Designing a minibinder against a Pseudomonas DUF6966 protein

How does a small protein grip a helical surface crowded with charges? Water already solvates those groups well, so a binder has to replace the polar partners it displaces while covering what nonpolar surface there is. That is the problem at this site on a DUF6966 domain-containing protein from Pseudomonas.

The target sequence is: MNNYESAVLVLEEMATLLDMAGIRDWAEGLRRVGSYSESEATVLYSAVLRMYGGSGSLSDIVLYHDGKLLKAENDRFDELRSKLYLICR

Our starting minibinder, 90 residues long, is: NLETLEELFEKMEDREPVKFLLRYLNRQLLKVLQIKDSGKAEDPENKKKIEEKKEKAKKYLKIIKEKYDVESDPEVKEYVEFVESMLKEV

Predicted complex (target, then binder):
């Protein structure tokens, strides 16, 4: 599986986890970036990397549901977040 | 916090403390990559932070492998390998 295909799959899994936590704006954003075609992969990577900077960025997200920390989902999200960065850097 | 992390050294036979430590290392190494990619790695305070995080990751990975049967737990093994791959990038 190439880097583009990996990034798209990771974006969708992260978006699914964000939906579970009710963070719809981020989930929609990740899916939108994931809709770039393979010929647009450089644009996809740049858009992803811009999400990691600043306060309130992708780097700051923690997953809760009903005020309760989603432990297993945060474990997976943390791994996916770092994996996505490595793919796109 | 640091005291909590050091207490985990004594509990590394259990998988949950090991997973917690691996998540901590993952987040620390991601911060290092972001500093380097932003072009700020040459700042003296950042250079110090980068070296400290790299040395901690090496130390803690060694302790995990010594105290926990990583080969018997595929999920932990995969995560150890991922953290090691991040360490190679920093």
């Amino acid at each position: 599986m190439n880097n583009y295909e990996s990034a798209v799959l990771v974006l969708e899994e992260m978006a699914t986890l964000l939906d579970m936590a009710g963070i719809r704006d981020w989930a929609e954003g990740l899916r939108r970036v994931g809709s770039y075609s393979e010929s647009e992969a450089t644009v996809l990577y740049s858009a992803v990397l811009r999400m990691y900077g600043g306060s309130g960025s992708l780097s700051d997200i923690v997953l809760y549901h009903d005020g309760k920390l989603l432990k297993a989902e945060n474990d997976r999200f943390d791994e996916l977040r770092s994996k996505l960065y490595l793919i796109c850097r | 916090n640091l005291e909590t992390l050091e207490e985990l050294f004594e509990k590394m036979e259990d998988r949950e403390p090991v997973k917690f430590l691996l998540r901590y290392l993952n987040r620390q190494l991601l911060k290092v990559l972001q500093i380097k990619d932003s072009g700020k790695a040459e700042d003296p305070e950042n250079k110090k932070k980068i070296e400290e995080k790299k040395e901690k990751a090496k130390k803690y990975l060694k302790i995990i492998k010594e105290k926990y049967d990583v080969e018997s737990d595929p999920e932990v093994k995969e995560y150890v390998e991922f953290v090691e791959s991040m360490l190679k990038e920093v």

All the structures and binding effects here are computed, and it would take experiments to confirm them.

The binder's helix 2 runs from target K71 and D75 to Y85 and R89, while its helix 4 lies along target E79, S82 and L86. We compare each mutant with the template, meaning the best design so far. Edits are always in the binder.

We begin with D37->W in helix 2. The aspartate rests against target Y85, hydrogen-bonds to it, and forms a salt bridge with target R89. The mutant ranks far worse. It cannot be placed reliably on the target, so we have no new contacts to read, but a bulky indole is probably a poor substitute for that carboxylate.

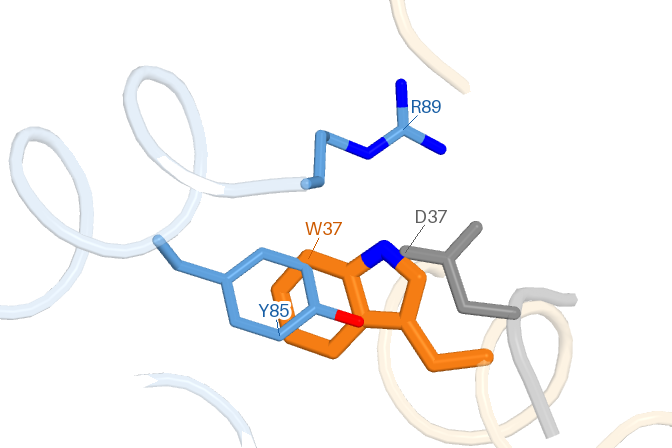
D37->W is laid onto the template's pose, with the old side chain gray, the new one orange, and target Y85 and R89 blue. Dashes in these pictures mark polar contacts in a single prediction; the text follows the consensus of the predictions, so the two can differ.

In helix 4, F82->L replaces a ring that touches target E79, S82, K83 and L86. This comes out far ahead in the prediction and becomes the template. Leucine keeps all those partners except L86. Nearby, binder E78 gains a salt bridge to target R76, and binder Y79 hydrogen-bonds to the backbone of target D75. The smaller hydrophobe may let the helix settle more favorably.

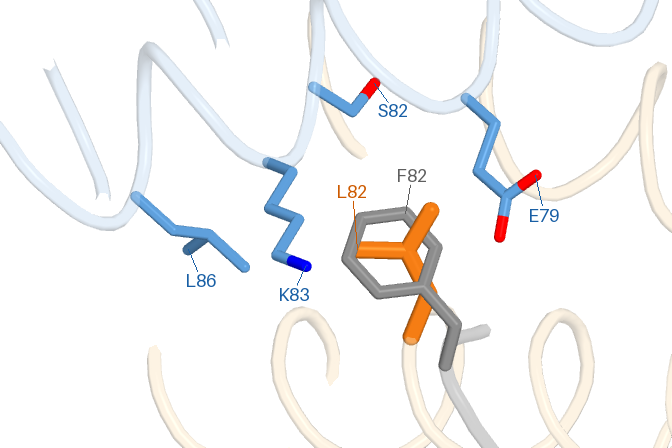
F82->L is shown with target E79, S82, K83 and L86.

E78->K reverses the charge of that helix 4 glutamate, which pairs with target R76 but also lies against the like-charged target E79. The mutant ranks worse. Lysine bridges to E79 and now faces repulsion from R76, suggesting that the arginine is the more valuable partner.

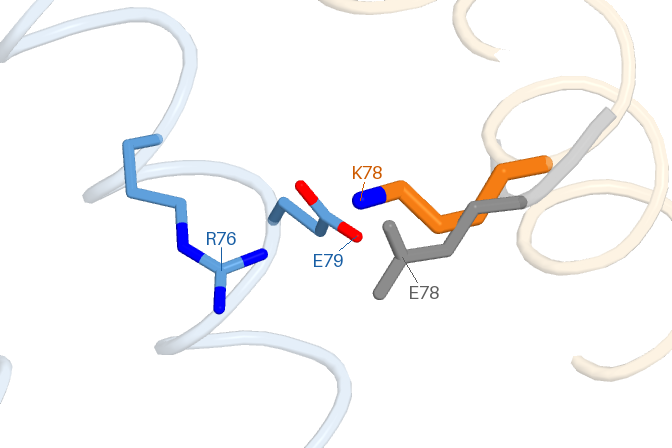
E78->K is shown with target R76 and E79.

L33->I moves the branch point of a helix 2 side chain that leans on target Y85. The edit is predicted to be neutral, and we keep leucine. Isoleucine still reaches the tyrosine, which seems sufficient even though some helix 4 packing is lost.

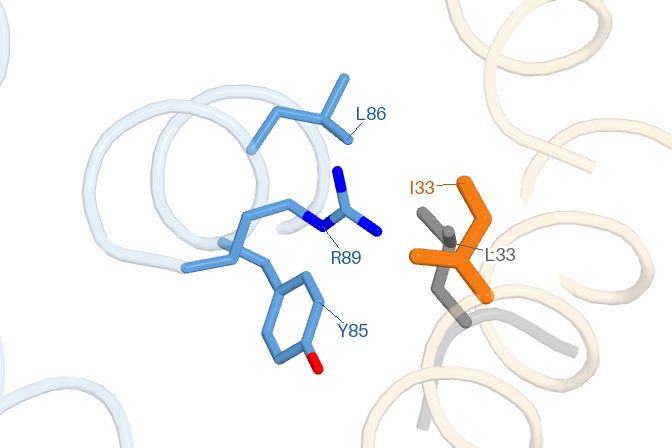
L33->I appears beside target Y85, L86 and R89.

One turn away, L30->T changes another leucine lying against target Y85. It ranks far worse. Threonine keeps that contact and hydrogen-bonds to target S82, but binder N26 loses its bonds to that serine and to the backbone of target D78. The new hydrogen bond may come at the expense of better ones.

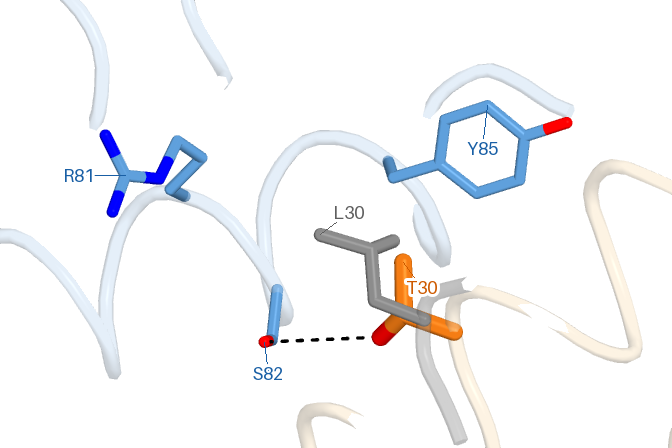
L30->T is drawn with target R81, S82 and Y85.

Now we combine Q34->L in helix 2 with S85->L and M86->S in helix 4. The glutamine hydrogen-bonds to target S59 and touches Y85, the serine grazes target L86, and the methionine covers target S82 and L86. The mutant falls far behind in the prediction. Binder L34 meets target Y52 and Y85, and binder L85 meets target L86, but the S59 bond and most of the methionine's packing disappear. Either loss could matter, and we cannot separate them.

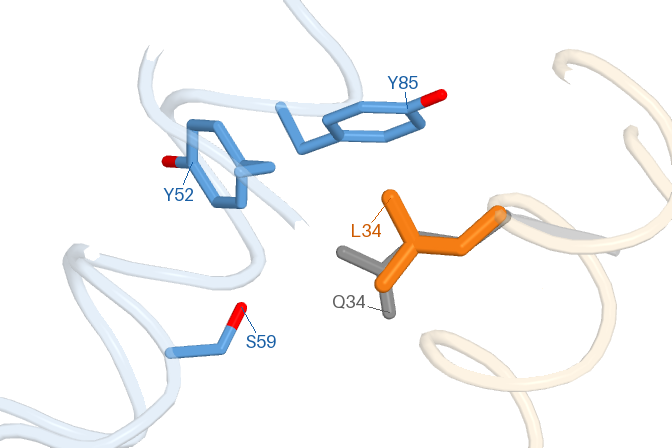
Q34->L is shown with target Y52, S59 and Y85.

The next mutant carries S72->K in a loop and P74->E in helix 4, both without lasting target contacts, plus L82->F, where leucine touches target E79, S82 and K83. It ranks far worse. The ring regains target L86, while binder E78 loses its bridge to target R76. That reverses what we saw with leucine and makes phenylalanine a suspect, though the other edits may contribute.

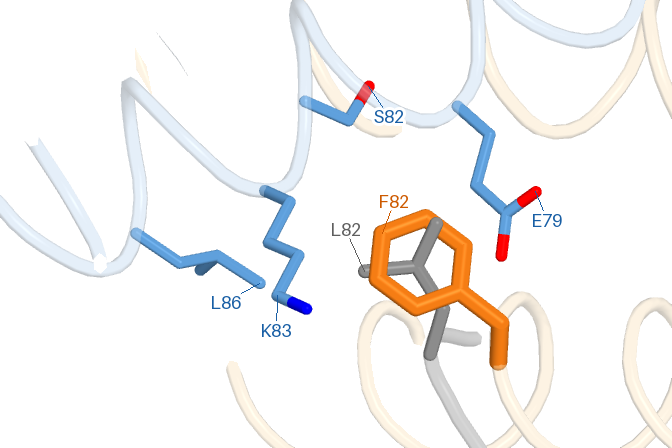
L82->F appears with target E79, S82, K83 and L86.

L33->F puts an aromatic ring where leucine meets target Y85. This is predicted to be deleterious. Phenylalanine also reaches target L86 and R89, but binder E16 and E75 end up near the acidic target D75. Perhaps the extra bulk nudges the binder into repulsion elsewhere.

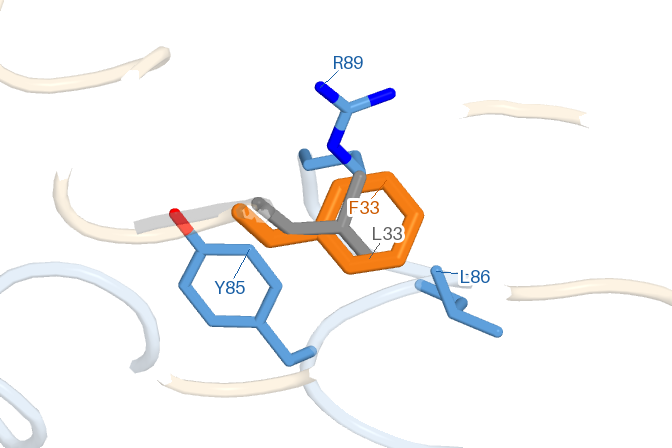
L33->F is drawn with target Y85, L86 and R89.

Next come L33->I, P44->E and E89->Q together. The leucine touches target Y85, the proline sits off the interface in helix 3, and the helix 4 glutamate pairs with target R89. The mutant ranks about the same, so the template stays. Isoleucine contacts both target Y85 and R89, and glutamine hydrogen-bonds to that arginine. In this combination, a neutral polar partner appears adequate.

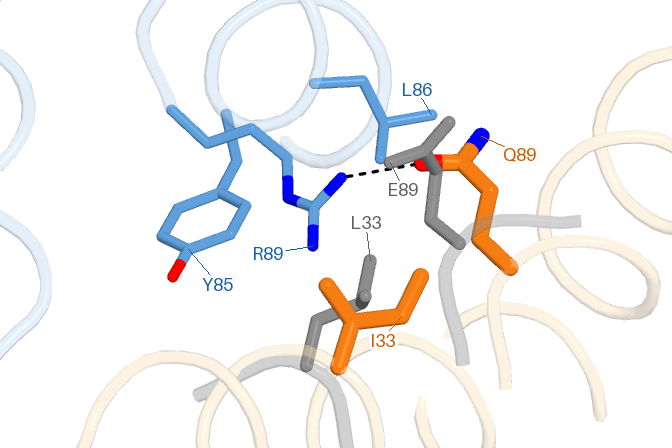
L33->I and E89->Q are shown with target Y85, L86 and R89.

Consider L30->M, Q34->V and Y79->F. The leucine and glutamine both touch target Y85, with the glutamine also bonding to target S59, while the binder's tyrosine lies on target E79 and bonds to the D75 backbone. The set is predicted to be strongly deleterious. Methionine adds contacts with target Y52 and S82, but both hydrogen bonds vanish, binder F79 has no stable partner, and the bridge to target R76 breaks. The polar losses plausibly outweigh the added packing.

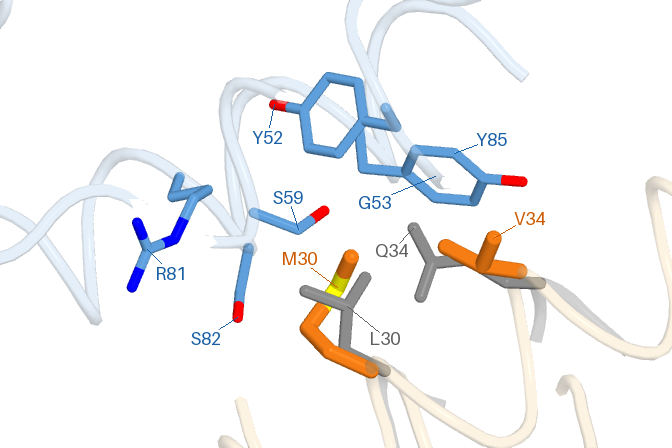
L30->M and Q34->V appear among target Y52, S59, S82 and Y85.

K19->M, F20->T and K36->L all lie in helix 2. In the template, binder K19 only brushes target D75, binder F20 has no regular target partner, and binder K36 sits near the positive target R89. This mutant ranks better, and all three edits carry forward. Methionine still only brushes D75, and the threonine and leucine hold no target contact. Relief of repulsion from R89 is a reasonable explanation, although no edit is tested alone.

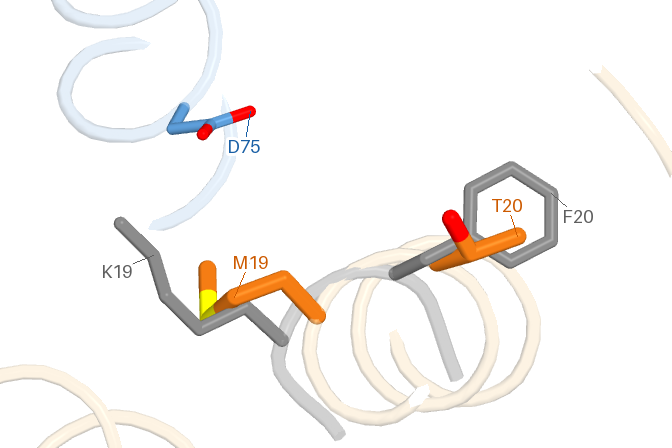
K19->M and F20->T are drawn with target D75.

L82->N places an amide of similar size where leucine nestles against target E79, S82 and K83. It comes out far behind in the prediction. Asparagine touches E79 and bonds to its backbone, but lets go of the other two. This position seems to need nonpolar character as well as modest size.

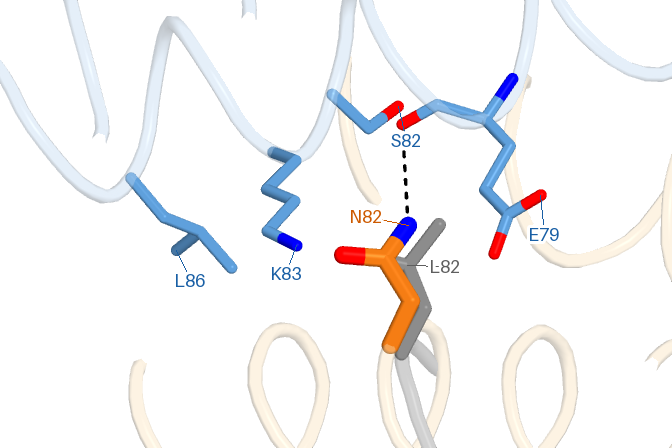
L82->N is shown with target E79, S82, K83 and L86.

N26->R lengthens the helix 2 residue that hydrogen-bonds to target S82 and the D78 backbone. The mutant ranks far worse. Arginine keeps both bonds and adds packing and a salt bridge to target D78. However, the bridges to target K71 and R76 are lost, and binder L33 leaves target Y85. Accommodating a long side chain in the middle probably disturbs both ends of the interface.

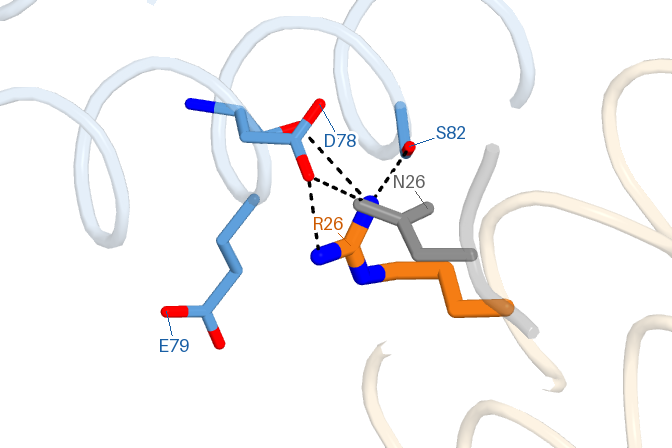
N26->R appears beside target D78, E79 and S82.

Another mutant joins R23->K in helix 2 with L30->F and L82->Y. The arginine pairs with target D75, binder L30 touches target Y85, and binder L82 meets target E79, S82 and K83. The prediction puts it far behind. Lysine keeps the salt bridge, phenylalanine adds target Y52 and S82, and tyrosine shifts toward target K83 and L86. The bridge to target K71 and the bond to the D78 backbone are lost. Crowding by the rings is plausible, but we cannot single out one edit.

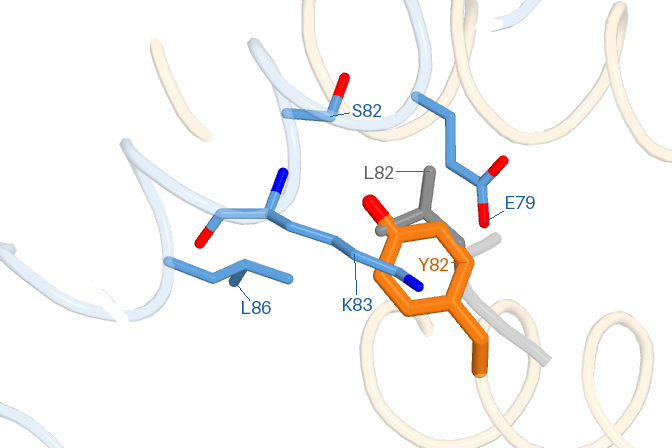
L82->Y is drawn with target E79, S82, K83 and L86.

E16->D shortens the helix 2 acid that pairs with target K71. The prediction is neutral, and glutamate stays. Aspartate scarcely reaches the lysine, while binder R23 and Y79 pick up other contacts, so this peripheral bridge looks replaceable.

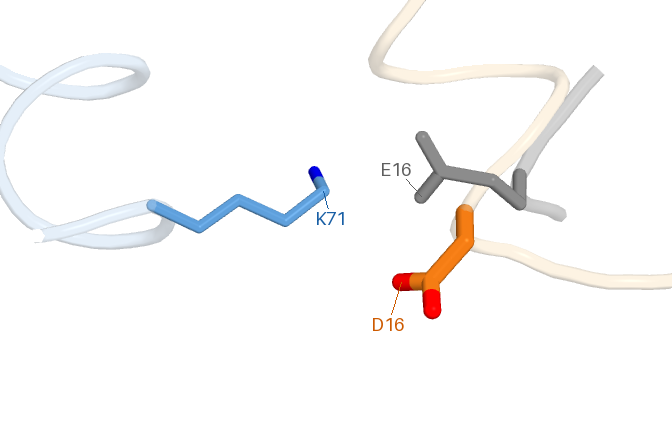
E16->D is shown with target K71.

L33->K introduces a charge where leucine rests on target Y85. It ranks worse. Lysine still touches the ring, but the binder shifts: its E16 and R23 lose their salt bridges, and its R27 takes over at target D75. Taken with isoleucine and phenylalanine, this suggests a preference for a medium-sized aliphatic side chain.

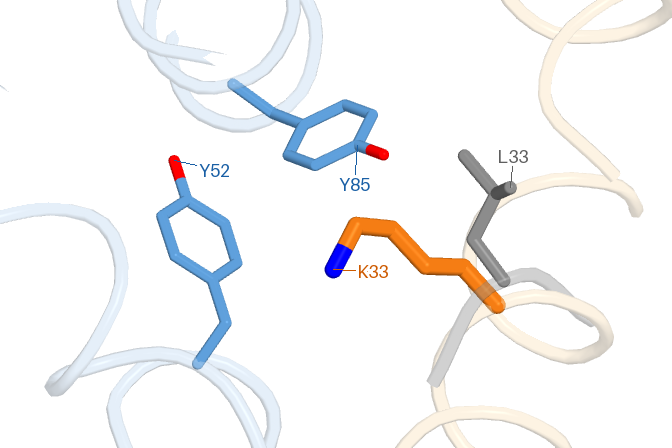
L33->K appears with target Y52 and Y85, with the old binder laid onto the new pose.

L5->P changes a helix 1 leucine that has no sustained contact with the target. The edit is predicted to be beneficial and joins the template. Proline makes no such contact either, so the interface does not explain the gain.

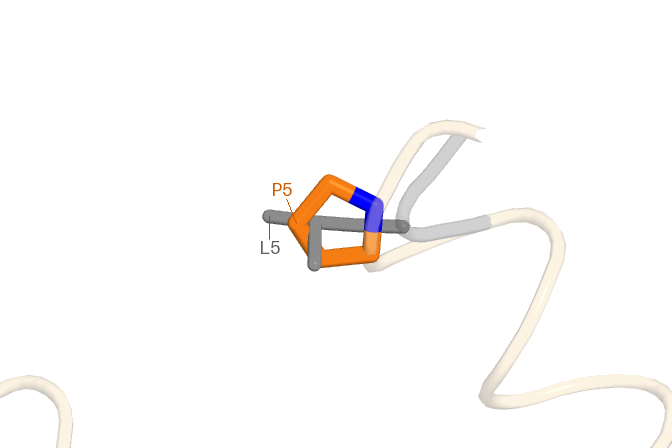
L5->P is shown with no target residue close enough to draw.

On this template we make L82->F by itself, again replacing the leucine against target E79, S82 and K83. The mutant comes out behind in the prediction. Phenylalanine touches the same residues, but binder E78 loses its bridge to target R76, and binder Y79 its bond to the backbone of target D75. The ring's cost appears to fall on its neighbors.

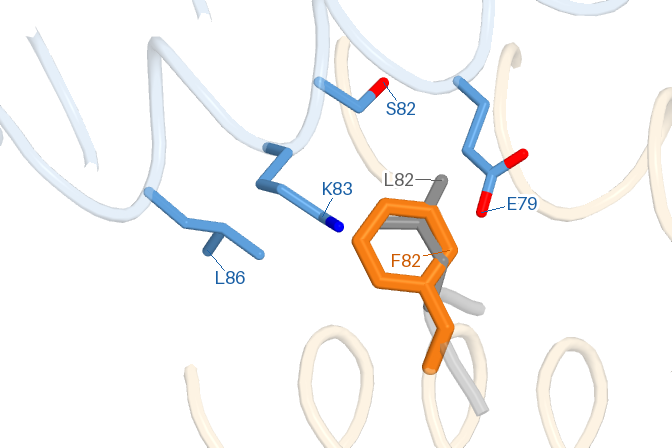
L82->F is drawn with target E79, S82, K83 and L86.

The best design overall carries L5->P, K19->M, F20->T, K36->L and F82->L. It ranks far better than the start, and its interface is predicted with confidence.

Its sequence is: NLETPEELFEKMEDREPVMTLLRYLNRQLLKVLQILDSGKAEDPENKKKIEEKKEKAKKYLKIIKEKYDVESDPEVKEYVELVESMLKEV

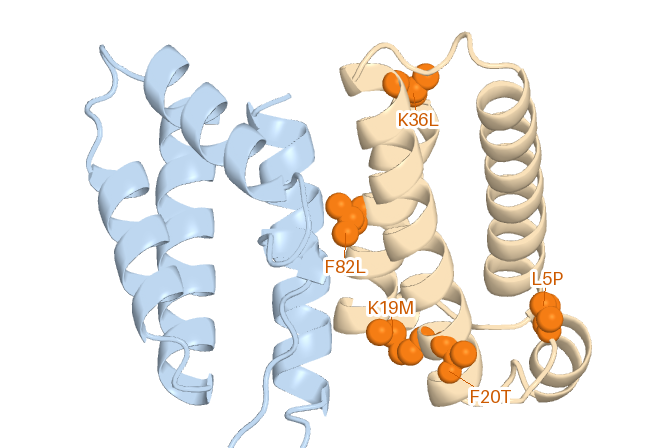
The final complex shows the target in pale blue and the binder in pale orange, with side chains that differ from the start as orange spheres.

So what does this target want? Around target Y85, the predictions favor leucine at binder position 30, leucine or isoleucine at 33, and aspartate at 37, which also pairs with target R89. In the middle, they favor the compact binder N26, bonding to target S82 and the D78 backbone. On helix 4, they favor leucine at 82, with an acid at 78 facing target R76. Binder R23, Q34, Y79 and M86 also carry the interface, though they are changed only in combinations, while binder E16 and E89 appear to tolerate conservative replacements.

The predictions disfavor aromatic bulk at binder positions 33, 37 and 82, small polar residues at 30 and 82, and positive charges at 26, 33, 78 and possibly 36. Above all, they favor side chains that fit without costing their neighbors hydrogen bonds and salt bridges, even when a larger residue would touch more of the target.